The target is a DUF736 domain-containing protein from Pseudochrobactrum: MKNVTNFIKFESDNIETSTGEGRISTLTHDLEITVMPVTNPKSDKTPSHRIYAKSPAGFKIPVGGIWKNKSQQNKDYFSVTLKGIEFRANLGRFPEQDDESLQAIIEWD

The starting binder is a nanobody, numbered sequentially along its chain: QVQLVESGGGLVQVGGSLRLSCVVSGSVLRMDLMGWYRQAPGKRREMVADILRSGRAFYAGSVKGRFTISRDNAKKTSYLQMNNVKPEDTGVYYCRLLDGESYWGQGTQVTVSS

Predicted starting complex, target first:
């Protein structure tokens, strides 16, 4: 059985300001995604990035967001949600390598 | 069984050029990302270049403008064209495939001589 790890490859190690491309595969969806940073000033409620995928007809459709958050230990982390799908995850270091521009999408328990 | 085989390594003079190839064998699904990493003695393995299925490429700052990654999906092959090489480019170059999980080649030595 093949182990499938969802991911985003960002253009640089500075994730918050970088574009990215990746894949989110679930039992019911297989999305090749583009991730675009939000450049506007923000409120606490503005995502750091918007996530897009192509519709079957090829249109670029917003499908979710990435949010910069603080942990209880006051450390930055990024969470991922999709619109209309029960999908909640965090970004984390992709296993067995040190390239920060390659992020794993790690679903919550 | 997925296997990756690098070729094209060797000795190259400063300012010269070298082309590395990586051929993937075995059963693969999407080949989401192919890449090249390198490791010099006593250092951590570092990303050199990545290329997505779409053809979009990413480069470490130290090689940008000098190296070009490409892929031929039909041949399940990636290439690293190394131009204007520097002594700092010396190391073992590993090809990488992301196809659900990561797969690594055995590495090929590149030595830049002055």
């Amino acid at each position: 059985m093949k182990n499938v790890t969802n991911f985003i490859k960002f253009e640089s190690d500075n994730i918050e300001t970088s574009t990215g491309e990746g894949r989110i595969s679930t039992l019911t969806h297989d999305l090749e995604i583009t991730v675009m940073p939000v450049t506007n000033p923000k409120s606490d409620k503005t995502p750091s990035h918007r996530i897009y995928a192509k519709s079957p007809a090829g249109f670029k459709i917003p499908v979710g967001g990435i949010w910069k958050n603080k942990s209880q230990q006051n450390k930055d982390y990024f969470s991922v949600t999709l619109k209309g799908i029960e999908f909640r995850a965090n970004l984390g270091r992709f296993p067995e390598q040190d390239d920060e521009s390659l992020q794993a999408i790690i679903e919550w328990d | 069984q997925v296997q990756l085989v690098e070729s094209g390594g060797g000795l190259v003079q400063v300012g010269g050029s070298l082309r590395l190839s990586c051929v993937v064998s075995g059963s693969v699904l999407r080949m989401d990302l192919m890449g090249w990493y390198r490791q010099a003695p006593g250092k951590r393995r570092e990303m050199v270049a990545d290329i997505l299925r779409s053809g979009r490429a990413f480069y470490a700052g130290s090689v940008k403008g000098r190296f070009t990654i490409s892929r031929d999906n039909a041949k399940k092959t990636s290439y690293l064209q190394m131009n204007n090489v520097k002594p700092e480019d010396t190391g073992v170059y590993y090809c990488r495939l992301l196809d659900g999980e990561s797969y690594w080649g055995q590495g090929t030595q590149v030595t830049v001589s002055s």

Every structure and binding effect described here is a computational prediction, not a measurement.

## Variant 1

If we make L52K, R53K and R56N in CDR2, do we lose predicted affinity? Yes, it falls sharply, and no reliable pose emerges. In the parent, L52 rests on target F7 and E21, R53 pairs with target E32, and R56 with target E11 and E21. These glutamates probably suit arginine's reach and charge, but no single mutation can be blamed.

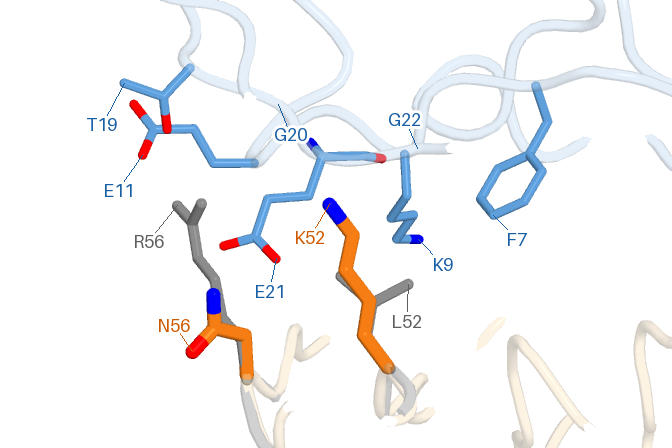
L52K and R56N overlaid on the parent's pose near target F7, E11 and E21, with old side chains gray, new ones orange and target residues blue. Throughout, dashed lines are the polar contacts of just the one model drawn; only those that persist from model to model count as bonds in the text.

## Variant 2

Do D32Y and L33K in CDR1 disrupt modelled association with the target? Yes, severely, leaving the placement uncertain. The parent's D32 lies against target F7 and forms a salt bridge with target R23, while L33 touches target K9. Tyrosine may be too bulky, and lysine may repel K9.

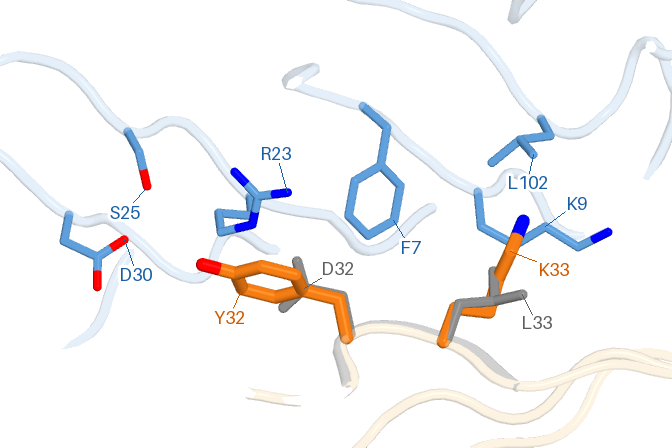
D32Y and L33K overlaid on the parent's pose near target F7, K9 and R23.

## Variant 3

Could you tell me whether R30N (CDR1), R56S (CDR2) and S102T (CDR3) improve predicted affinity? No, it drops. Binder N30 loses the salt bridge to target D30, and S56 trades salt bridges with target E11 and E21 for a hydrogen bond to E21. Binder T102, like the serine, only grazes target F94. The lost charge pairs are a plausible cause.

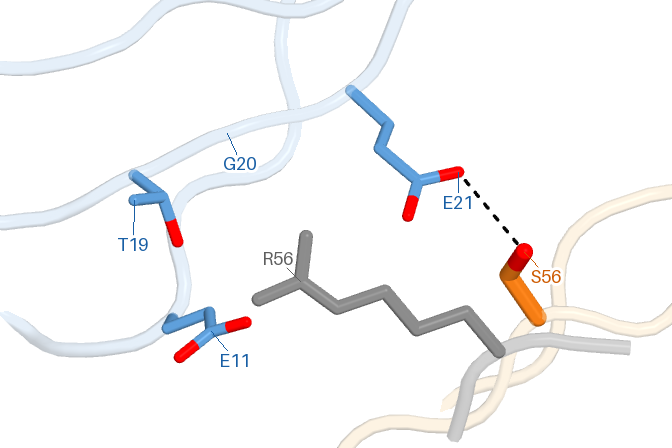
R56S beside target E11, T19 and E21.

## Variant 4

Is this binder improved by R30N, L52F and R56T? It appears not; computed binding worsens greatly. Binder N30 again gives up target D30, and F52 packs against target K9 and E21 instead of F7 and E21. Binder T56 scarcely reaches E21, and S54 loses its hydrogen bond there, suggesting a weakened hold on this acidic patch.

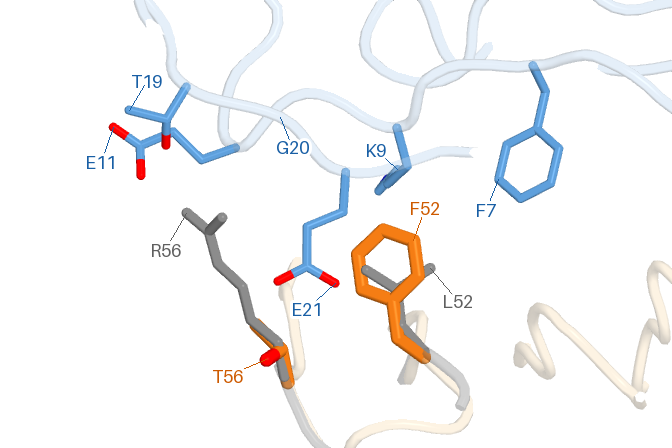
L52F and R56T among target F7, K9, E11 and E21.

## Variant 5

If we make L29Y in CDR1, do we lose predicted affinity? No, we gain it. The leucine has no lasting contact, whereas tyrosine hydrogen-bonds to target D30. That bond may outweigh the losses nearby: binder R30 lets go of target R23 and D30, and L52 leaves target F7. This variant becomes the parent.

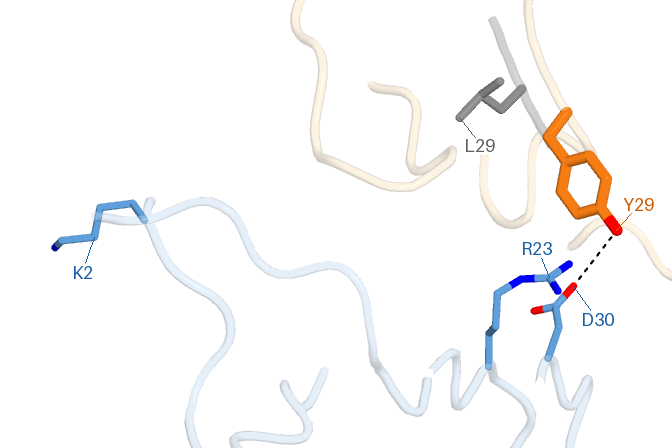
L29Y near target K2, R23 and D30.

## Variant 6

Does L98I in CDR3 disrupt modelled association? Yes, it weakens it. Both side chains sit against target F7, F94 and L102, so the contacts do not explain the loss.

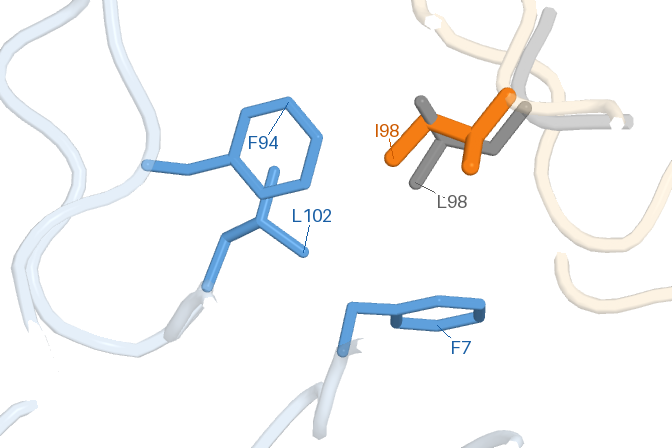
L98I against target F7, F94 and L102.

## Variant 7

Could you tell me whether L33E and S54T improve predicted affinity? No, it drops steeply, with no dependable pose. In the parent, L33 touches target K9, and S54 in CDR2 hydrogen-bonds to target E21. Glutamate might seem a match for K9, but burying a charge near target F7 could be costly. The threonine may also contribute.

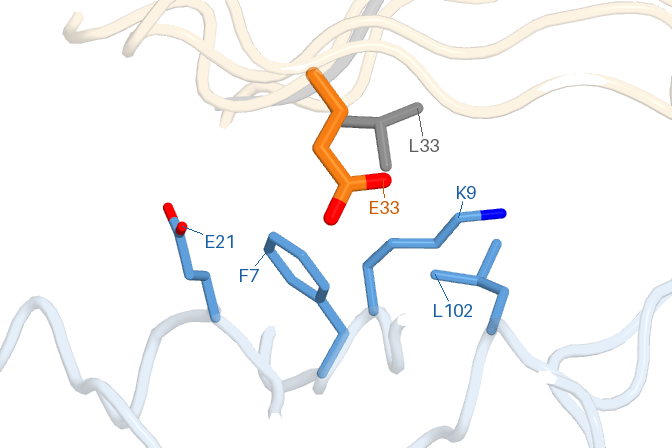
L33E overlaid on the parent's pose near target F7, K9 and L102.

## Variant 8

Is this binder improved by R30S? It appears not; computed binding hardly changes. The arginine pairs with target E32 but sits near the like-charged target R23. Serine hydrogen-bonds to R23 instead, so lost attraction and relieved repulsion may cancel. The parent keeps R30.

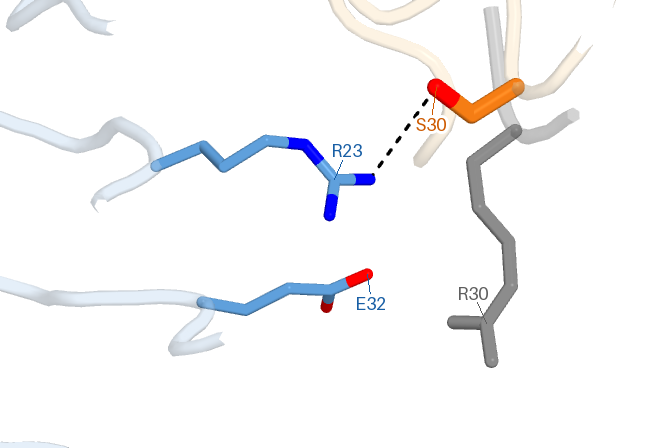
R30S near target R23 and E32.

## Variant 9

If we make D32V, D50E and L98Q, do we lose predicted affinity? Yes, heavily, and the pose becomes uncertain. The parent's D32 pairs with target R23, and D50 in CDR2 with target K9. A longer acid may fit K9 poorly, and glutamine brings a polar group to the greasy patch of target F7, F94 and L102. Their effects cannot be separated.

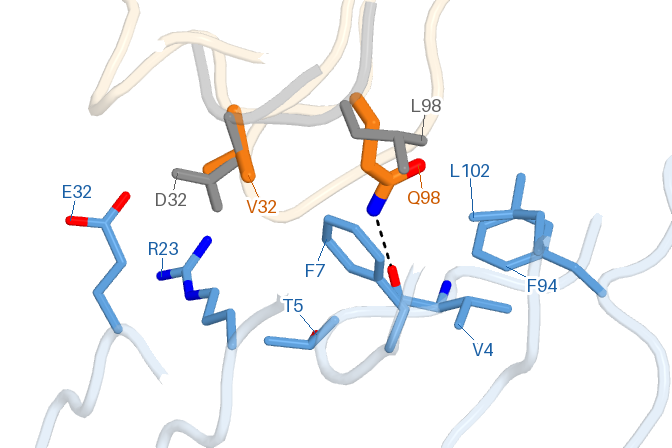
L98Q and D32V near target F7, R23, F94 and L102.

## Variant 10

Do L33D and L98E disrupt modelled association? Yes, drastically; no convincing complex forms. The parent's leucines cover target K9 and the patch of F7, F94 and L102. Carboxylates would probably shed water there with too little compensation.

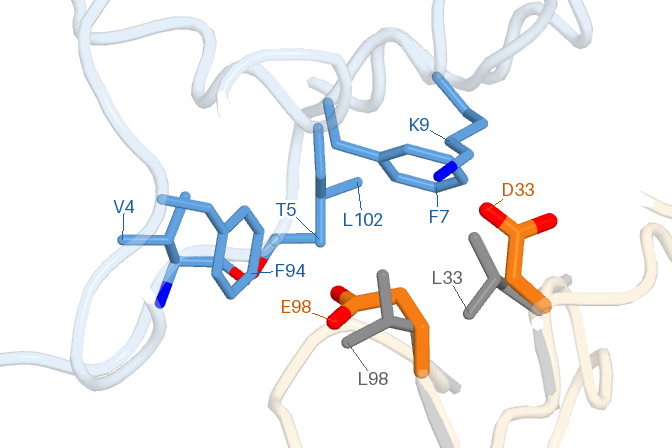
L98E and L33D overlaid on the parent's pose near target F7, K9, F94 and L102.

## Variant 11

Could you tell me whether Y29F, D32T and R96S improve predicted affinity? No, it drops far, without a trustworthy pose. The mutations remove the hydroxyl that bonds to target D30, the acid that pairs with target R23, and a long CDR3 side chain lying on target F94. Which matters most is unclear.

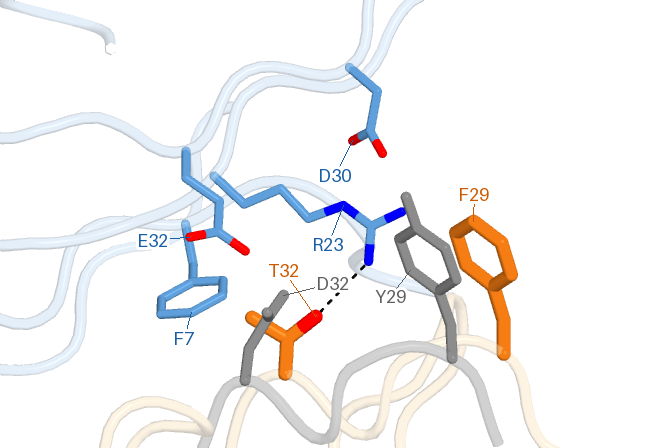
D32T and Y29F near target F7, R23 and D30.

## Variant 12

Is this binder improved by L98I, G100R and S102Y in CDR3? It appears so; computed binding strengthens. Binder I98 adds target T5 to its hydrophobic contacts, and R100 bonds to T5 backbone to backbone, where glycine already made a hydrogen bond. Binder Y102 covers target F94, which serine only brushes, and its backbone also bonds to T5. Since L98I alone does worse, the gain likely depends on its companions. All three carry forward.

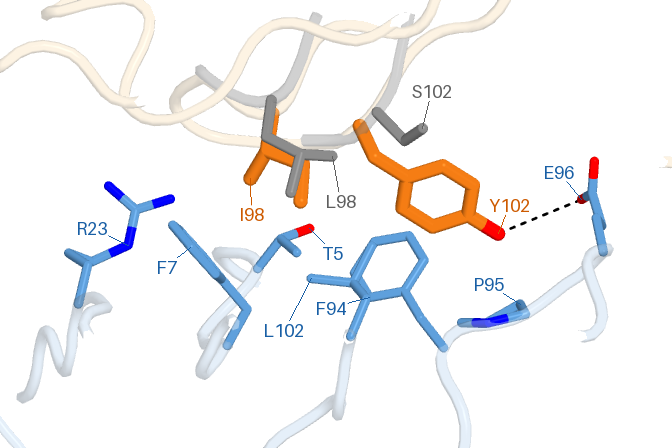
L98I and S102Y near target T5, F7, F94 and L102.

## Variant 13

If we make R96H, I98K and R100Y, do we lose predicted affinity? Yes, a great deal. Binder H96 loses a faint contact with target L102. Binder K98 hydrogen-bonds to the backbone of target V4 and T5 but leaves L102, while Y100 lacks the backbone bond to T5. A charge beside target F7 and F94 may unsettle the loop.

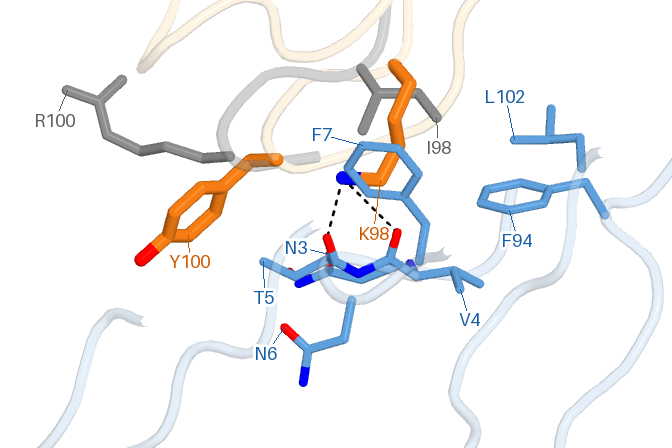
I98K and R100Y near target V4, T5, F7 and F94.

## Variant 14

Do L52Y and R96E disrupt modelled association? Yes, it weakens. Binder Y52 keeps target E21 and adds F7 and G22, including a hydrogen bond to the G22 backbone. Binder E96, like the arginine, only skims target L102, but framework W104 loses its hold on target E96. That loss may matter more than the added contacts.

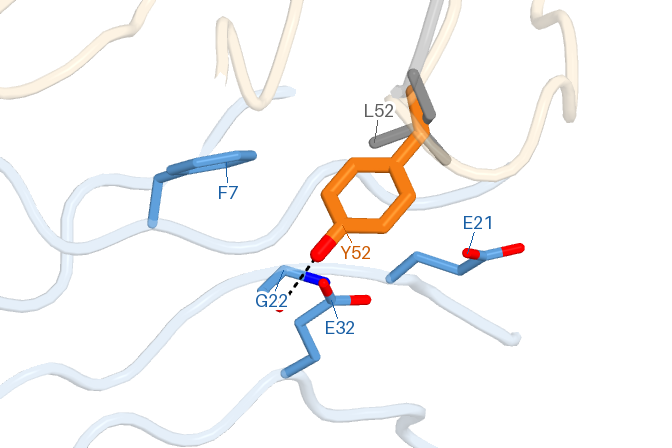
L52Y beside target F7, E21 and G22.

## Variant 15

Could you tell me whether L33E and I98L improve predicted affinity? No, it plunges, and the pose is unreliable. In this parent, L33 lies against target F7 and L102, which I98 also covers. Leucine serves well at binder position 98 in earlier parents, so the charge at 33 is the likelier cause.

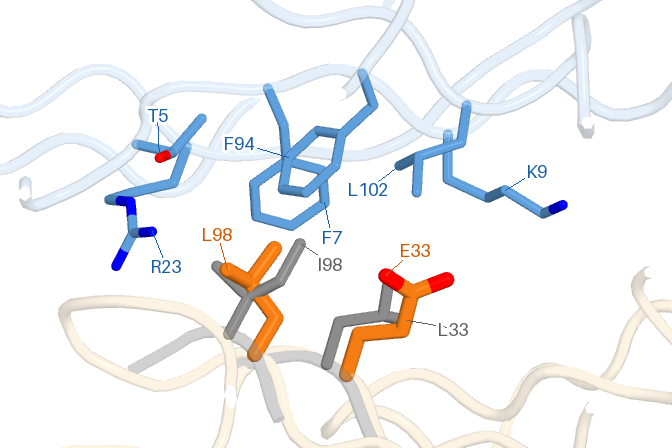
I98L and L33E near target F7, K9, F94 and L102.

## Variant 16

Is this binder improved by L52F and R100Y? It appears not; computed binding worsens. Binder F52 reaches target F7 and K9 as well as E21, and Y100 keeps the backbone bond to target T5 while adding V4. Binder L33 slips off target L102, but the contacts offer no clear explanation.

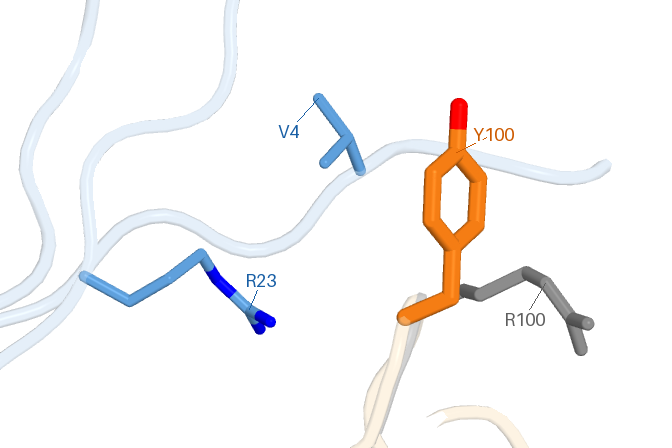
R100Y near target V4 and R23.

## Variant 17

If we make R30S and R96L, do we lose predicted affinity? No, we gain it. Binder S30 gives up target D30 and E32 but removes a positive charge near target R23, and Y29 also leaves D30. Binder L96 lightly touches target F94 as well as L102, and framework R45 gains contacts with target Q97 and the D98 backbone. R30S alone is neutral in an earlier parent, so leucine beside the hydrophobic patch may be what helps. Both carry forward.

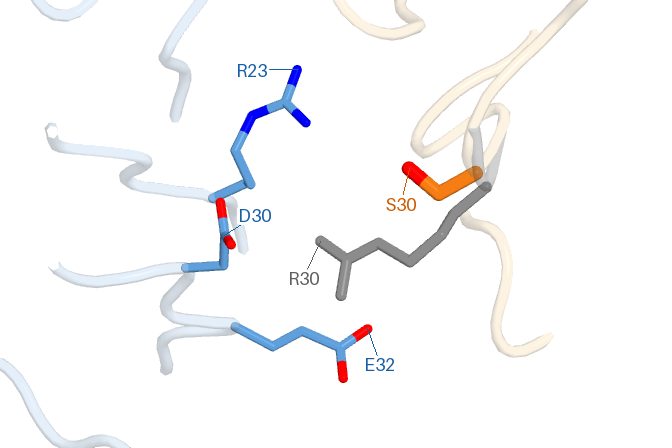
R30S near target R23, D30 and E32.

## Variant 18

Does D99L in CDR3 disrupt modelled association? Yes, it weakens it. The binder's backbone hydrogen bond to target R23 survives, but I98 loses target L102. Despite a new salt bridge from binder R45 to target E96, an acid near R23 seems preferable to leucine here.

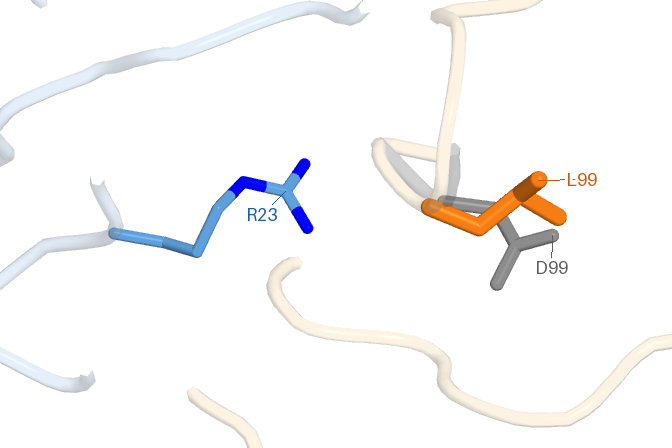
D99L beside target R23.

## Variant 19

Could you tell me whether D32I improves predicted affinity? No, it is about steady. Isoleucine gives up the salt bridge to target R23 but still lies against F7 and R23, and adds target E32. Packing apparently can stand in for the charge pair. The parent keeps D32.

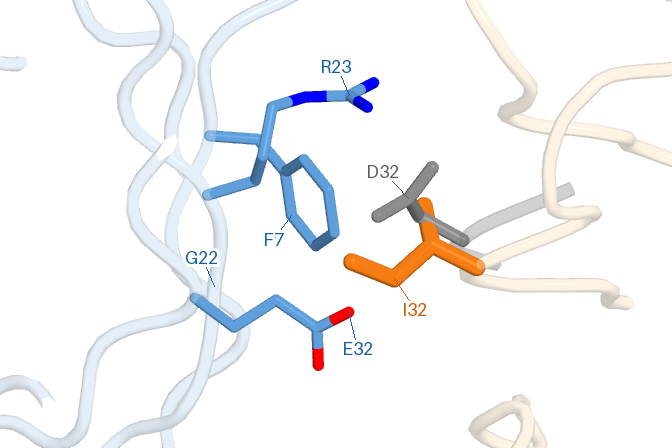
D32I among target F7, R23 and E32.

## What the predictions favor

The best design is variant 17, carrying L29Y, R30S, R96L, L98I, G100R and S102Y. It has a confident modelled interface and is predicted to bind far better than the start: QVQLVESGGGLVQVGGSLRLSCVVSGSVYSMDLMGWYRQAPGKRREMVADILRSGRAFYAGSVKGRFTISRDNAKKTSYLQMNNVKPEDTGVYYCLLIDREYYWGQGTQVTVSS

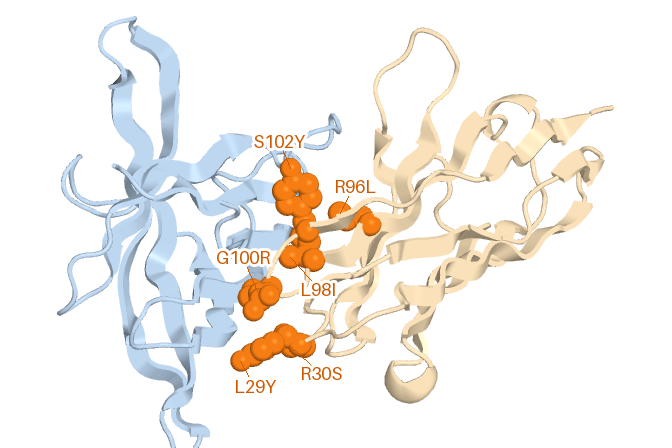
The final complex, with the target pale blue, the binder pale orange and side chains that differ from the start as orange spheres.

The predictions favor covering target F7, F94 and L102 with nonpolar side chains: leucine at binder positions 33 and 96, leucine or isoleucine at 98 depending on its neighbors, and tyrosine at 102. The CDR3 backbone at 100 and 102 bonds to target T5, while framework Y37, R44, R45, M47 and W104 meet the target's loop from E96 to D99.

Around that center, they favor complementary charges: binder D50 for target K9, R53 for target E32, R56 for target E21, and D99 near target R23. Binder position 32 accepts aspartate or isoleucine, and serine suffices at 30. Tyrosine helps at 29, although its hydrogen bond does not persist in the final model.

They disfavor charges at binder position 33, polar or charged side chains at 98, aromatic rings at 52, and shorter replacements for R56. These warnings come from combined mutations, so each remains an inference.